Client: The target is a putative quinol monooxygenase from Marinomonas: MFAAKEVFKERDIEIGSGSDGTASAGLPSQFDKGYFITAELRITDPNRVEETKARFKELCAITREEAGCTLFELHEFEEEPTKLMLWERFDSEEAFHFHHNAPYTIALKDKGLTEIVSIHQSDMV

The starting minibinder is: SDRAEAVRILERFFELLPSEELIRAVFGESGSPYEAFQEDVERVARGELSEEEVRRVLRKARRYLGQLFVVSDDIEDVEELLEALDRLLQ

A model of the two together, with the target as the first chain:
Amino acid sequence: MFAAKEVFKERDIEIGSGSDGTASAGLPSQFDKGYFITAELRITDPNRVEETKARFKELCAITREEAGCTLFELHEFEEEPTKLMLWERFDSEEAFHFHHNAPYTIALKDKGLTEIVSIHQSDMV
Amino acid sequence: SDRAEAVRILERFFELLPSEELIRAVFGESGSPYEAFQEDVERVARGELSEEEVRRVLRKARRYLGQLFVVSDDIEDVEELLEALDRLLQ
């Protein structure tokens, strides 16, 4: 069962050209202040790297559908095949806790396919 | 047809949920979301829903099937079904 709150949102693709609020040719910011997480993970079984990446990639897709999630991306490192980095933004600390208490998050964590090397909470300047 | 493919995918999805443990991991501890989804699928199969309503059921199925892919011990059949569903939803 998903949590009692609404768990998924329709995603709109904001085609922010960057011309409205930006002063330069740089890419527009798509983020405001929020609850940002960066987490380094280590894949625990080097024989299951591709499987682990596929499962976490799908977790990202599911998590991006959560109403309070605006960023949830998985990055890999060329010279470190068991190293992953998650880049996350939630609208609030409550939205972060919703994700971490979701059954799919808990169930994936319980498989032991990764361990958390570091986790940091931050916000936009 | 798109409806026939939708029914095939939805019926296959339930075949991939052989245990209460998997059902709880995907749908949660309450039985209500699982039962509601079963009813949605039955309505699709009986031809009771518009094309737009069928697509809403398929999008819900996509979220549940993705969760199954995340948590399942054996992902090959789930992955094949996900690919079929993604093609249908294009």
């Amino acid at each position: 069962m998903f949590a009692a709150k609404e768990v998924f949102k329709e995603r709109d693709i904001e085609i922010g050209s960057g011309s409205d609020g930006t002063a330069s040719a740089g890419l527009p910011s798509q983020f405001d202040k929020g609850y940002f997480i960066t987490a380094e993970l280590r894949i625990t079984d080097p024989n299951r790297v591709e499987e682990t990446k596929a499962r976490f990639k799908e977790l990202c897709a599911i998590t991006r559908e959560e109403a309070g999630c605006t960023l949830f991306e998985l990055h890999e490192f060329e010279e470190e095949p068991t190293k992953l980095m998650l880049w996350e933004r939630f609208d609030s600390e409550e939205a972060f806790h919703f994700h971490h208490n979701a059954p799919y998050t808990i169930a994936l964590k319980d498989k032991g396919l990764t361990e958390i090397v570091s986790i940091h909470q931050s916000d936009m300047v | 047809s798109d409806r026939a493919e939708a029914v095939r995918i939805l019926e296959r999805f339930f075949e991939l949920l052989p245990s209460e443990e998997l059902i709880r991991a995907v749908f949660g501890e309450s039985g209500s979301p699982y039962e509601a989804f079963q009813e949605d699928v039955e309505r699709v199969a009986r031809g009771e829903l518009s094309e737009e309503e069928v697509r809403r059921v398929l999008r819900k199925a996509r979220r549940y099937l993705g969760q199954l892919f995340v948590v399942s011990d054996d992902i090959e059949d789930v992955e094949e079904l996900l690919e079929a569903l993604d093609r249908l939803l294009q």

Consultant: All the structures and outcomes here are computational predictions, not measurements.

Client: What does mutating the binder with F27Q and P33L do?

Consultant: Predicted affinity is about the same. Q27 in helix 2 only grazes target P103, and L33 in helix 3, like the proline, has no lasting target contact. The starting design remains the baseline.

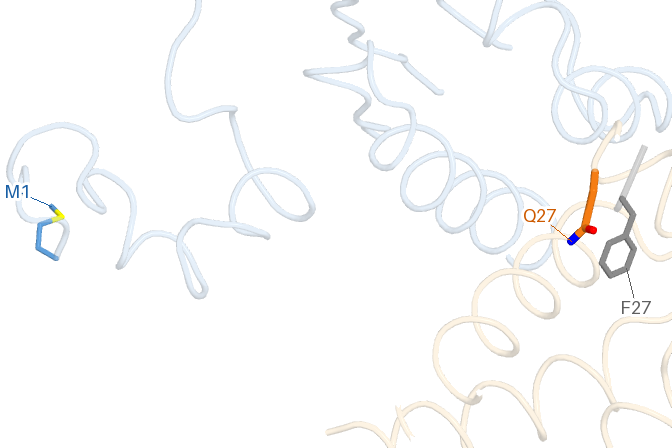
F27Q near target M1, with the old side chain gray, the new one orange and target residues blue. In every panel, a dashed line is a polar contact in that particular model; the description keeps to bonds found in a majority of the models.

Client: What about R24H with D73P?

Consultant: Again, predicted affinity hardly moves. Either residue at 24 just brushes target P103. Proline removes the salt bridge from loop residue D73 to target K111, suggesting that this pairing is dispensable.

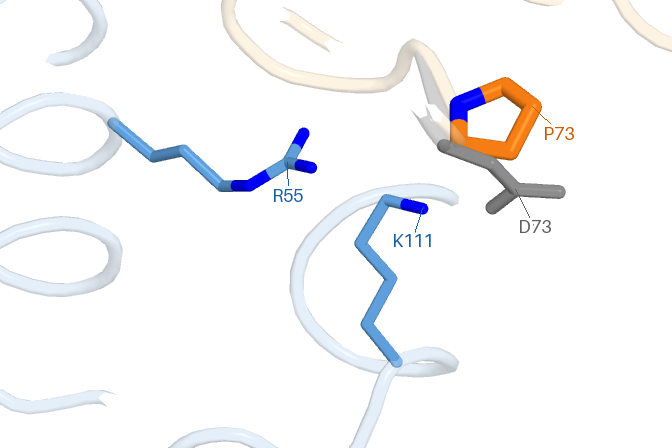
D73P beside target R55 and K111.

Client: And K60Y with I75F?

Consultant: Predicted affinity is much higher, and this becomes the baseline. In helix 5, I75 touches target E51, whereas F75 also covers A54 and R55. A broad ring plausibly suits that methyl group and the carbon stems of the charged residues. Y60 in helix 4 makes no consistent contact, but the binder also repositions, so neither mutation earns sole credit.

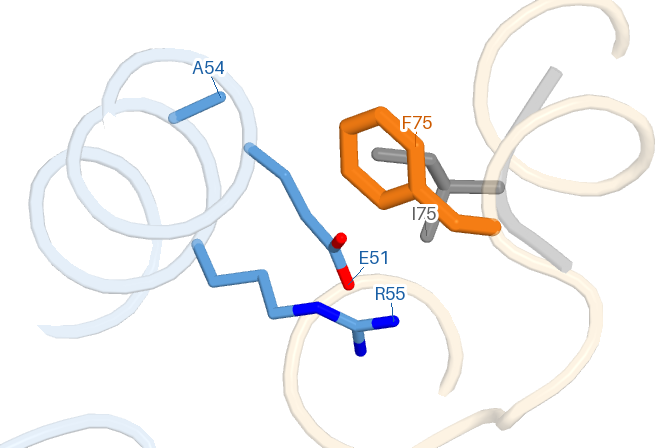
I75F with target E51, A54 and R55.

Client: How do R62K and F69I fare?

Consultant: They give lower predicted affinity. Both lie in helix 4. K62 loses the arginine's salt bridge to target E58, while I69 keeps the backbone hydrogen bond to target R55. The binder moves toward target P103 and A107, but its V70 loses a backbone hydrogen bond to R55. Lysine may lack the reach to hold E58.

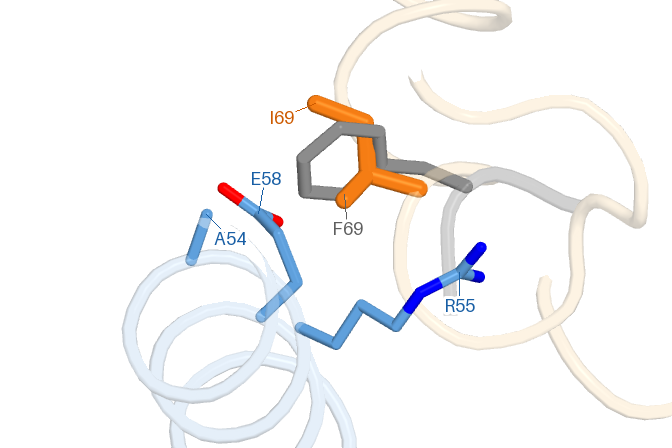
F69I against target A54, R55 and E58.

Client: What happens with R56Q and Q67A?

Consultant: Predicted affinity holds level. Helix 4 position 56 stays off the target. Further along, Q67 rests against target I62 and Y104, which alanine only skims, so the longer side chain seems to add little.

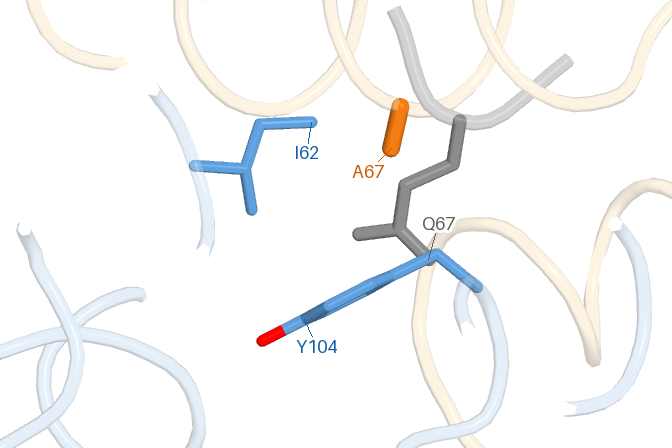
Q67A near target I62 and Y104.

Client: And R56V with Q67Y?

Consultant: There is no real change in predicted affinity. V56 makes no lasting contact, and Y67 meets the same target I62 and Y104 as glutamine. This site apparently accepts a ring without rewarding it.

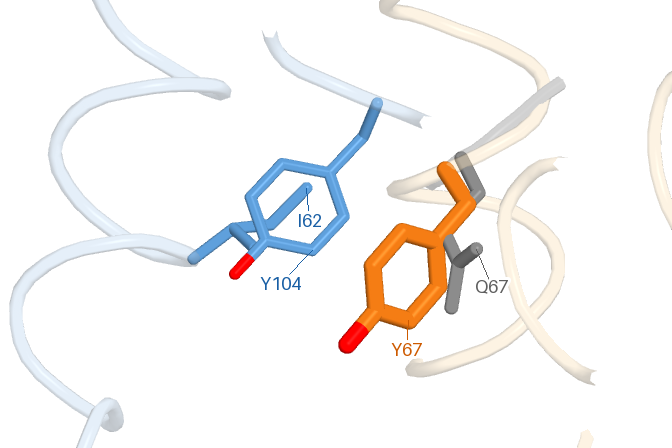
Q67Y beside target I62 and Y104.

Client: What does the step with Y60D and D73E give?

Consultant: Predicted affinity is lower. E73 preserves the salt bridge to target K111, and neither residue at 60 steadily engages the target. The binder settles differently, but the contacts leave the drop unexplained.

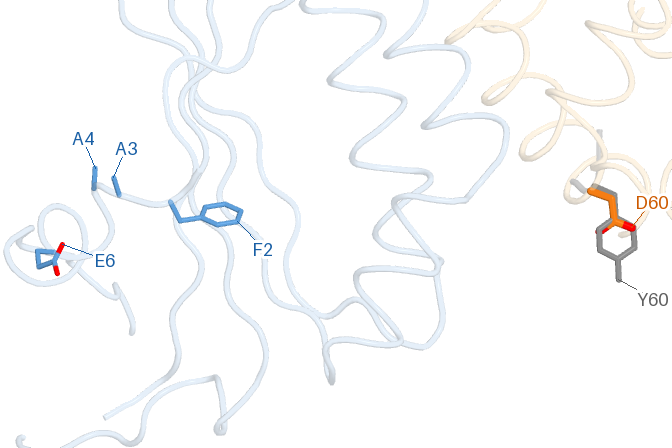
Y60D with target F2, A3, A4 and E6.

Client: How about A36V and R63Y?

Consultant: Predicted affinity is far lower. Helix 3 position 36 only brushes the target's N-terminus either way. In helix 4, R63 forms a salt bridge with target E65, while Y63 loses touch with the target, and the binder shifts. Losing that bridge with nothing to replace it probably contributes.

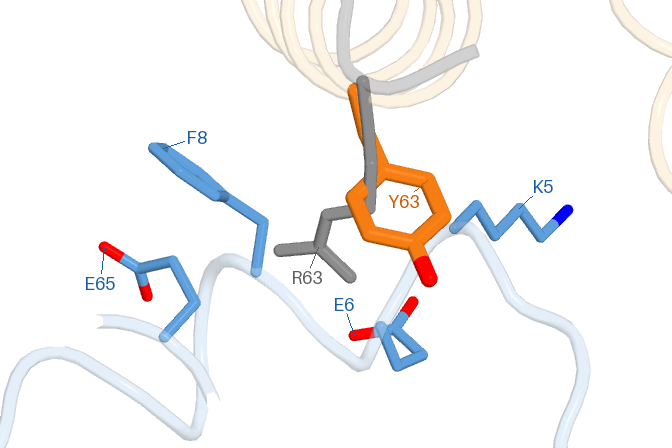
R63Y near target K5, E6, F8 and E65.

Client: What follows from D40G and S72Q?

Consultant: Much lower predicted affinity. Helix 3 position 40 goes from no firm contact to grazing target F2, and loop residue 72 keeps its backbone hydrogen bond to target R55. As the binder moves, its R63 gains target F8, but V70 leaves target L59 and F75 leaves target A54. Glycine could loosen the helix, or glutamine crowd the loop.

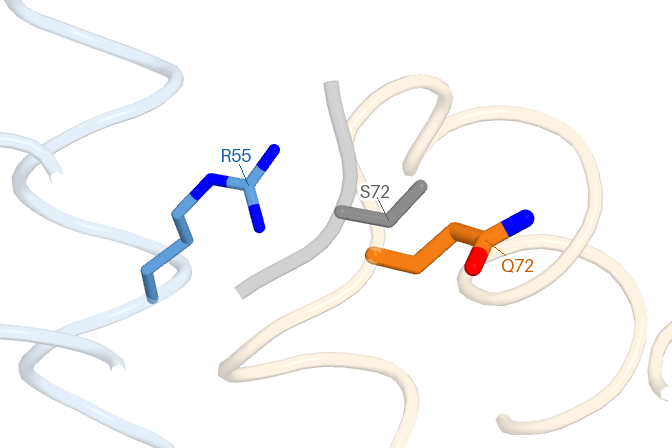
S72Q beside target R55.

Client: And P33F with D40L?

Consultant: Predicted affinity comes out lower. F33 finds no partner, like the proline, and L40 gains just a glancing contact with target A4. These greasy side chains may stay exposed, though the contacts give no clear cause.

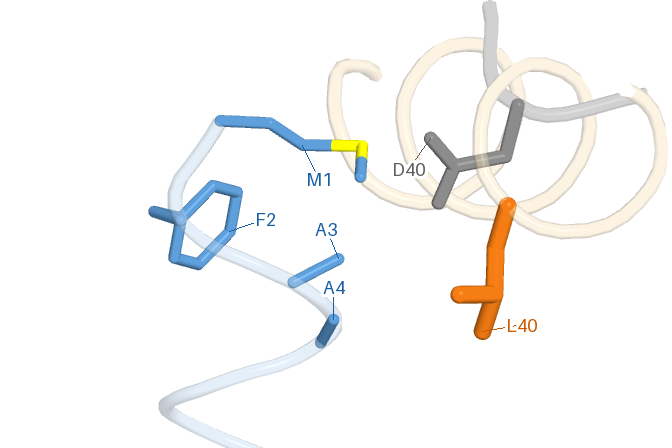
D40L near target M1, F2, A3 and A4.

Client: What about P33M with R56Q?

Consultant: Predicted affinity is essentially unchanged. M33 now skims target V7, and position 56 stays out of contact. The baseline still carries only K60Y and I75F.

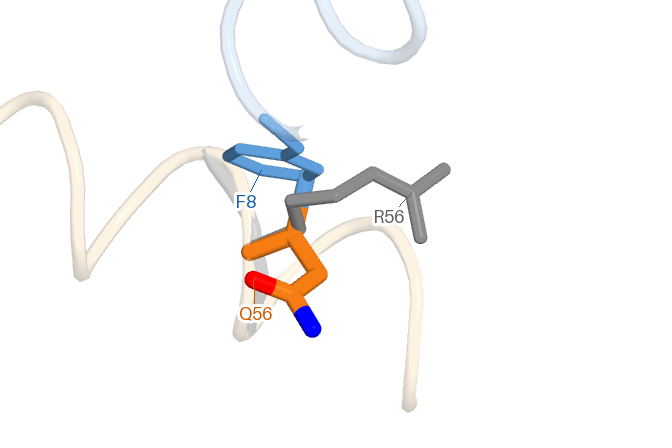
R56Q near target F8, with the old binder overlaid on the new pose.

Client: What do P33D and Q67A do together?

Consultant: Predicted affinity is higher, and both join the baseline. Unlike proline, D33 nestles against target A4 and E6 and hydrogen-bonds to the E6 backbone, despite the nearby like charge. A67 keeps contact with target Y104 but gives up I62. Elsewhere, binder A25 forms a backbone hydrogen bond with Y104, binder S30 bonds to E6, and binder V57 meets target F2. Since Q67A made little difference alongside R56Q, aspartate is the likelier cause, perhaps by securing the target's N-terminal loop.

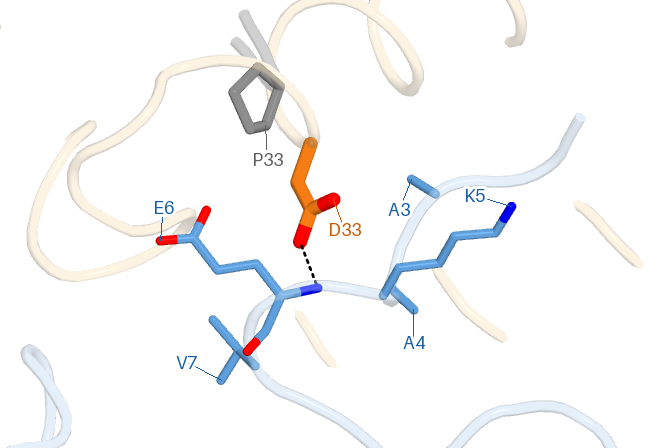
P33D with target A3, A4, K5, E6 and V7.

Client: How does S32E with R63F compare?

Consultant: Predicted affinity stays near the baseline. Helix 3 position 32 trades a faint touch on target E6 for one on M1. R63 contacts target F8 and bridges to E65, whereas F63 spreads over A4, V7, F8, I62, E65 and Y104. That wider coverage may offset losing the bridge and the hydrogen bonds from binder S30 and D33 to target E6.

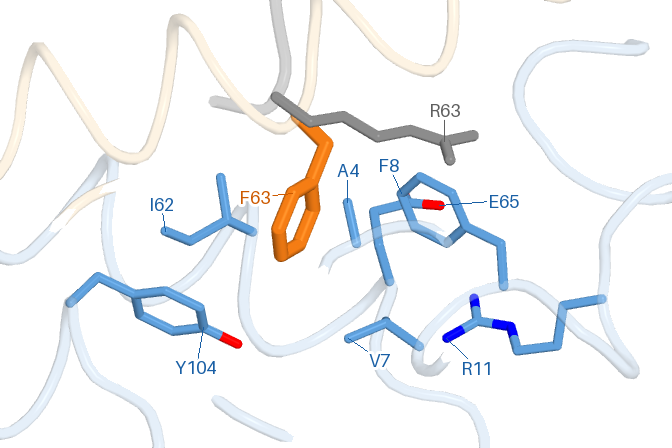
R63F among target A4, V7, F8, R11, I62, E65 and Y104.

Client: And R24E with F69V?

Consultant: Little changes in predicted affinity. E24 gives up a slight touch on target P103. V69 loses the ring's contact with target A54 but lies against R55 and E58, retaining the backbone hydrogen bond to R55. The binder shifts and its A25 and S30 hydrogen bonds disappear, without evident cost.

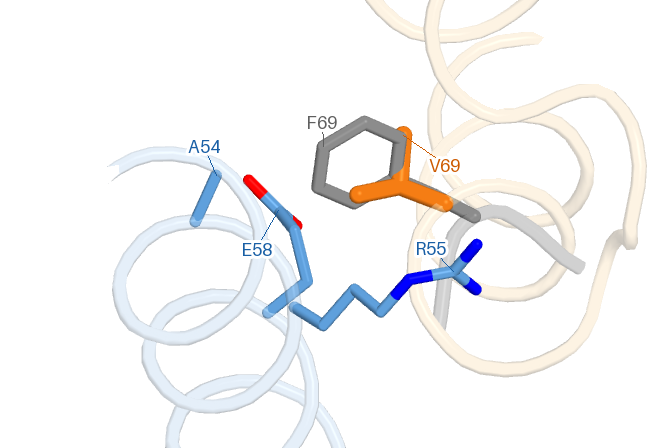
F69V against target A54, R55 and E58.

Client: What about L17A with R63F?

Consultant: This pair has lower predicted affinity. Loop position 17 is off the interface either way. F63 again replaces the salt bridge with broad nonpolar contact, though now without touching target E65. The binder moves, and its S30 and D33 lose their bonds to target E6. Because R63F was tolerated with S32E, removing the leucine may weaken the binder's own packing.

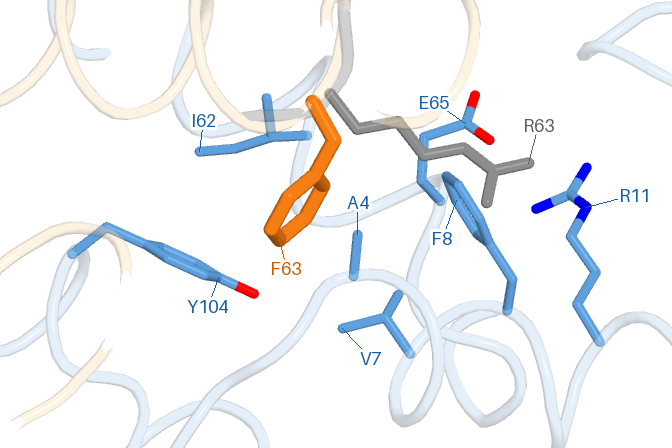
R63F with target A4, V7, F8, R11, I62, E65 and Y104.

Client: And F14L with F69V?

Consultant: Predicted affinity is comparable to the baseline. Helix 1 position 14 stays clear of the target. V69 again drops target A54 but keeps R55 and E58, suggesting the ring is optional. Binder A25 and D33 lose their hydrogen bonds to the target, so neither bond looks essential.

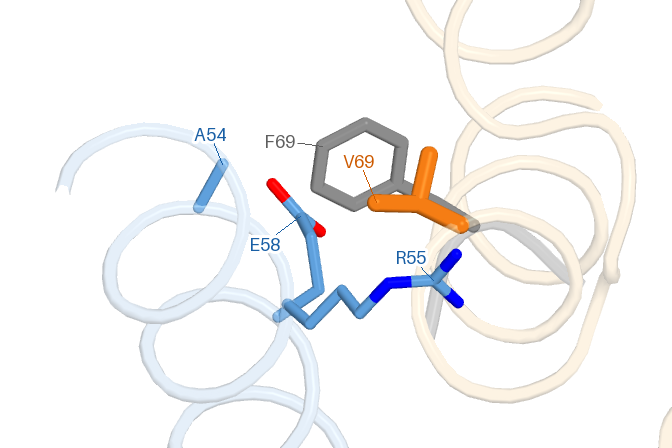
F69V beside target A54, R55 and E58.

Client: Which design is best overall?

Consultant: The one carrying P33D, K60Y, Q67A and I75F, with a confidently modelled interface and far higher predicted affinity than the start: SDRAEAVRILERFFELLPSEELIRAVFGESGSDYEAFQEDVERVARGELSEEEVRRVLRYARRYLGALFVVSDDFEDVEELLEALDRLLQ

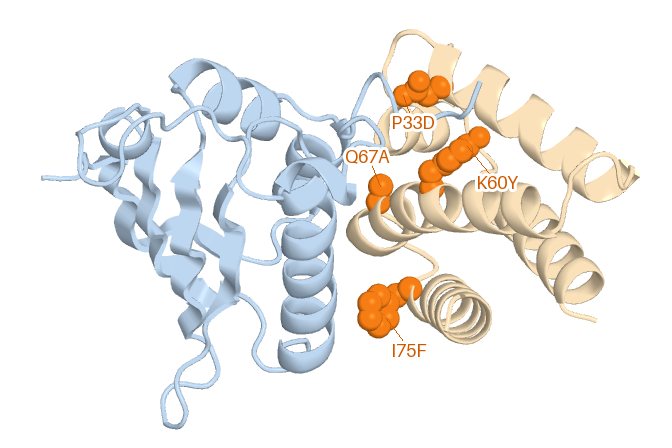
The final complex, with the target pale blue, the binder pale orange and mutated side chains as orange spheres.

Client: What does this target want from a binder?

Consultant: The predictions favor nonpolar contact along its helices: binder F69, V70 and F75 cover target E51, A54, R55, E58, L59 and L108, while binder V71 meets target Y104 and A107. Backbone hydrogen bonds from binder 69, 70 and 72 hold target R55. An aromatic appears useful at 75, valine suffices at 69, and 67 accepts small or large residues. Arginines at 62 and 63 suit target E58 and E65, though phenylalanine can serve at 63.

At the target's N-terminal loop, the predictions favor aspartate at binder 33, with Y60 against target F2 and binder Y64 against target A3, A4 and F8. They caution against losing a salt bridge from 62 or 63 without replacement contact, against replacing D40 or Y60, and against trimming L17. Each of those warnings rests on paired mutations, so individual blame remains uncertain.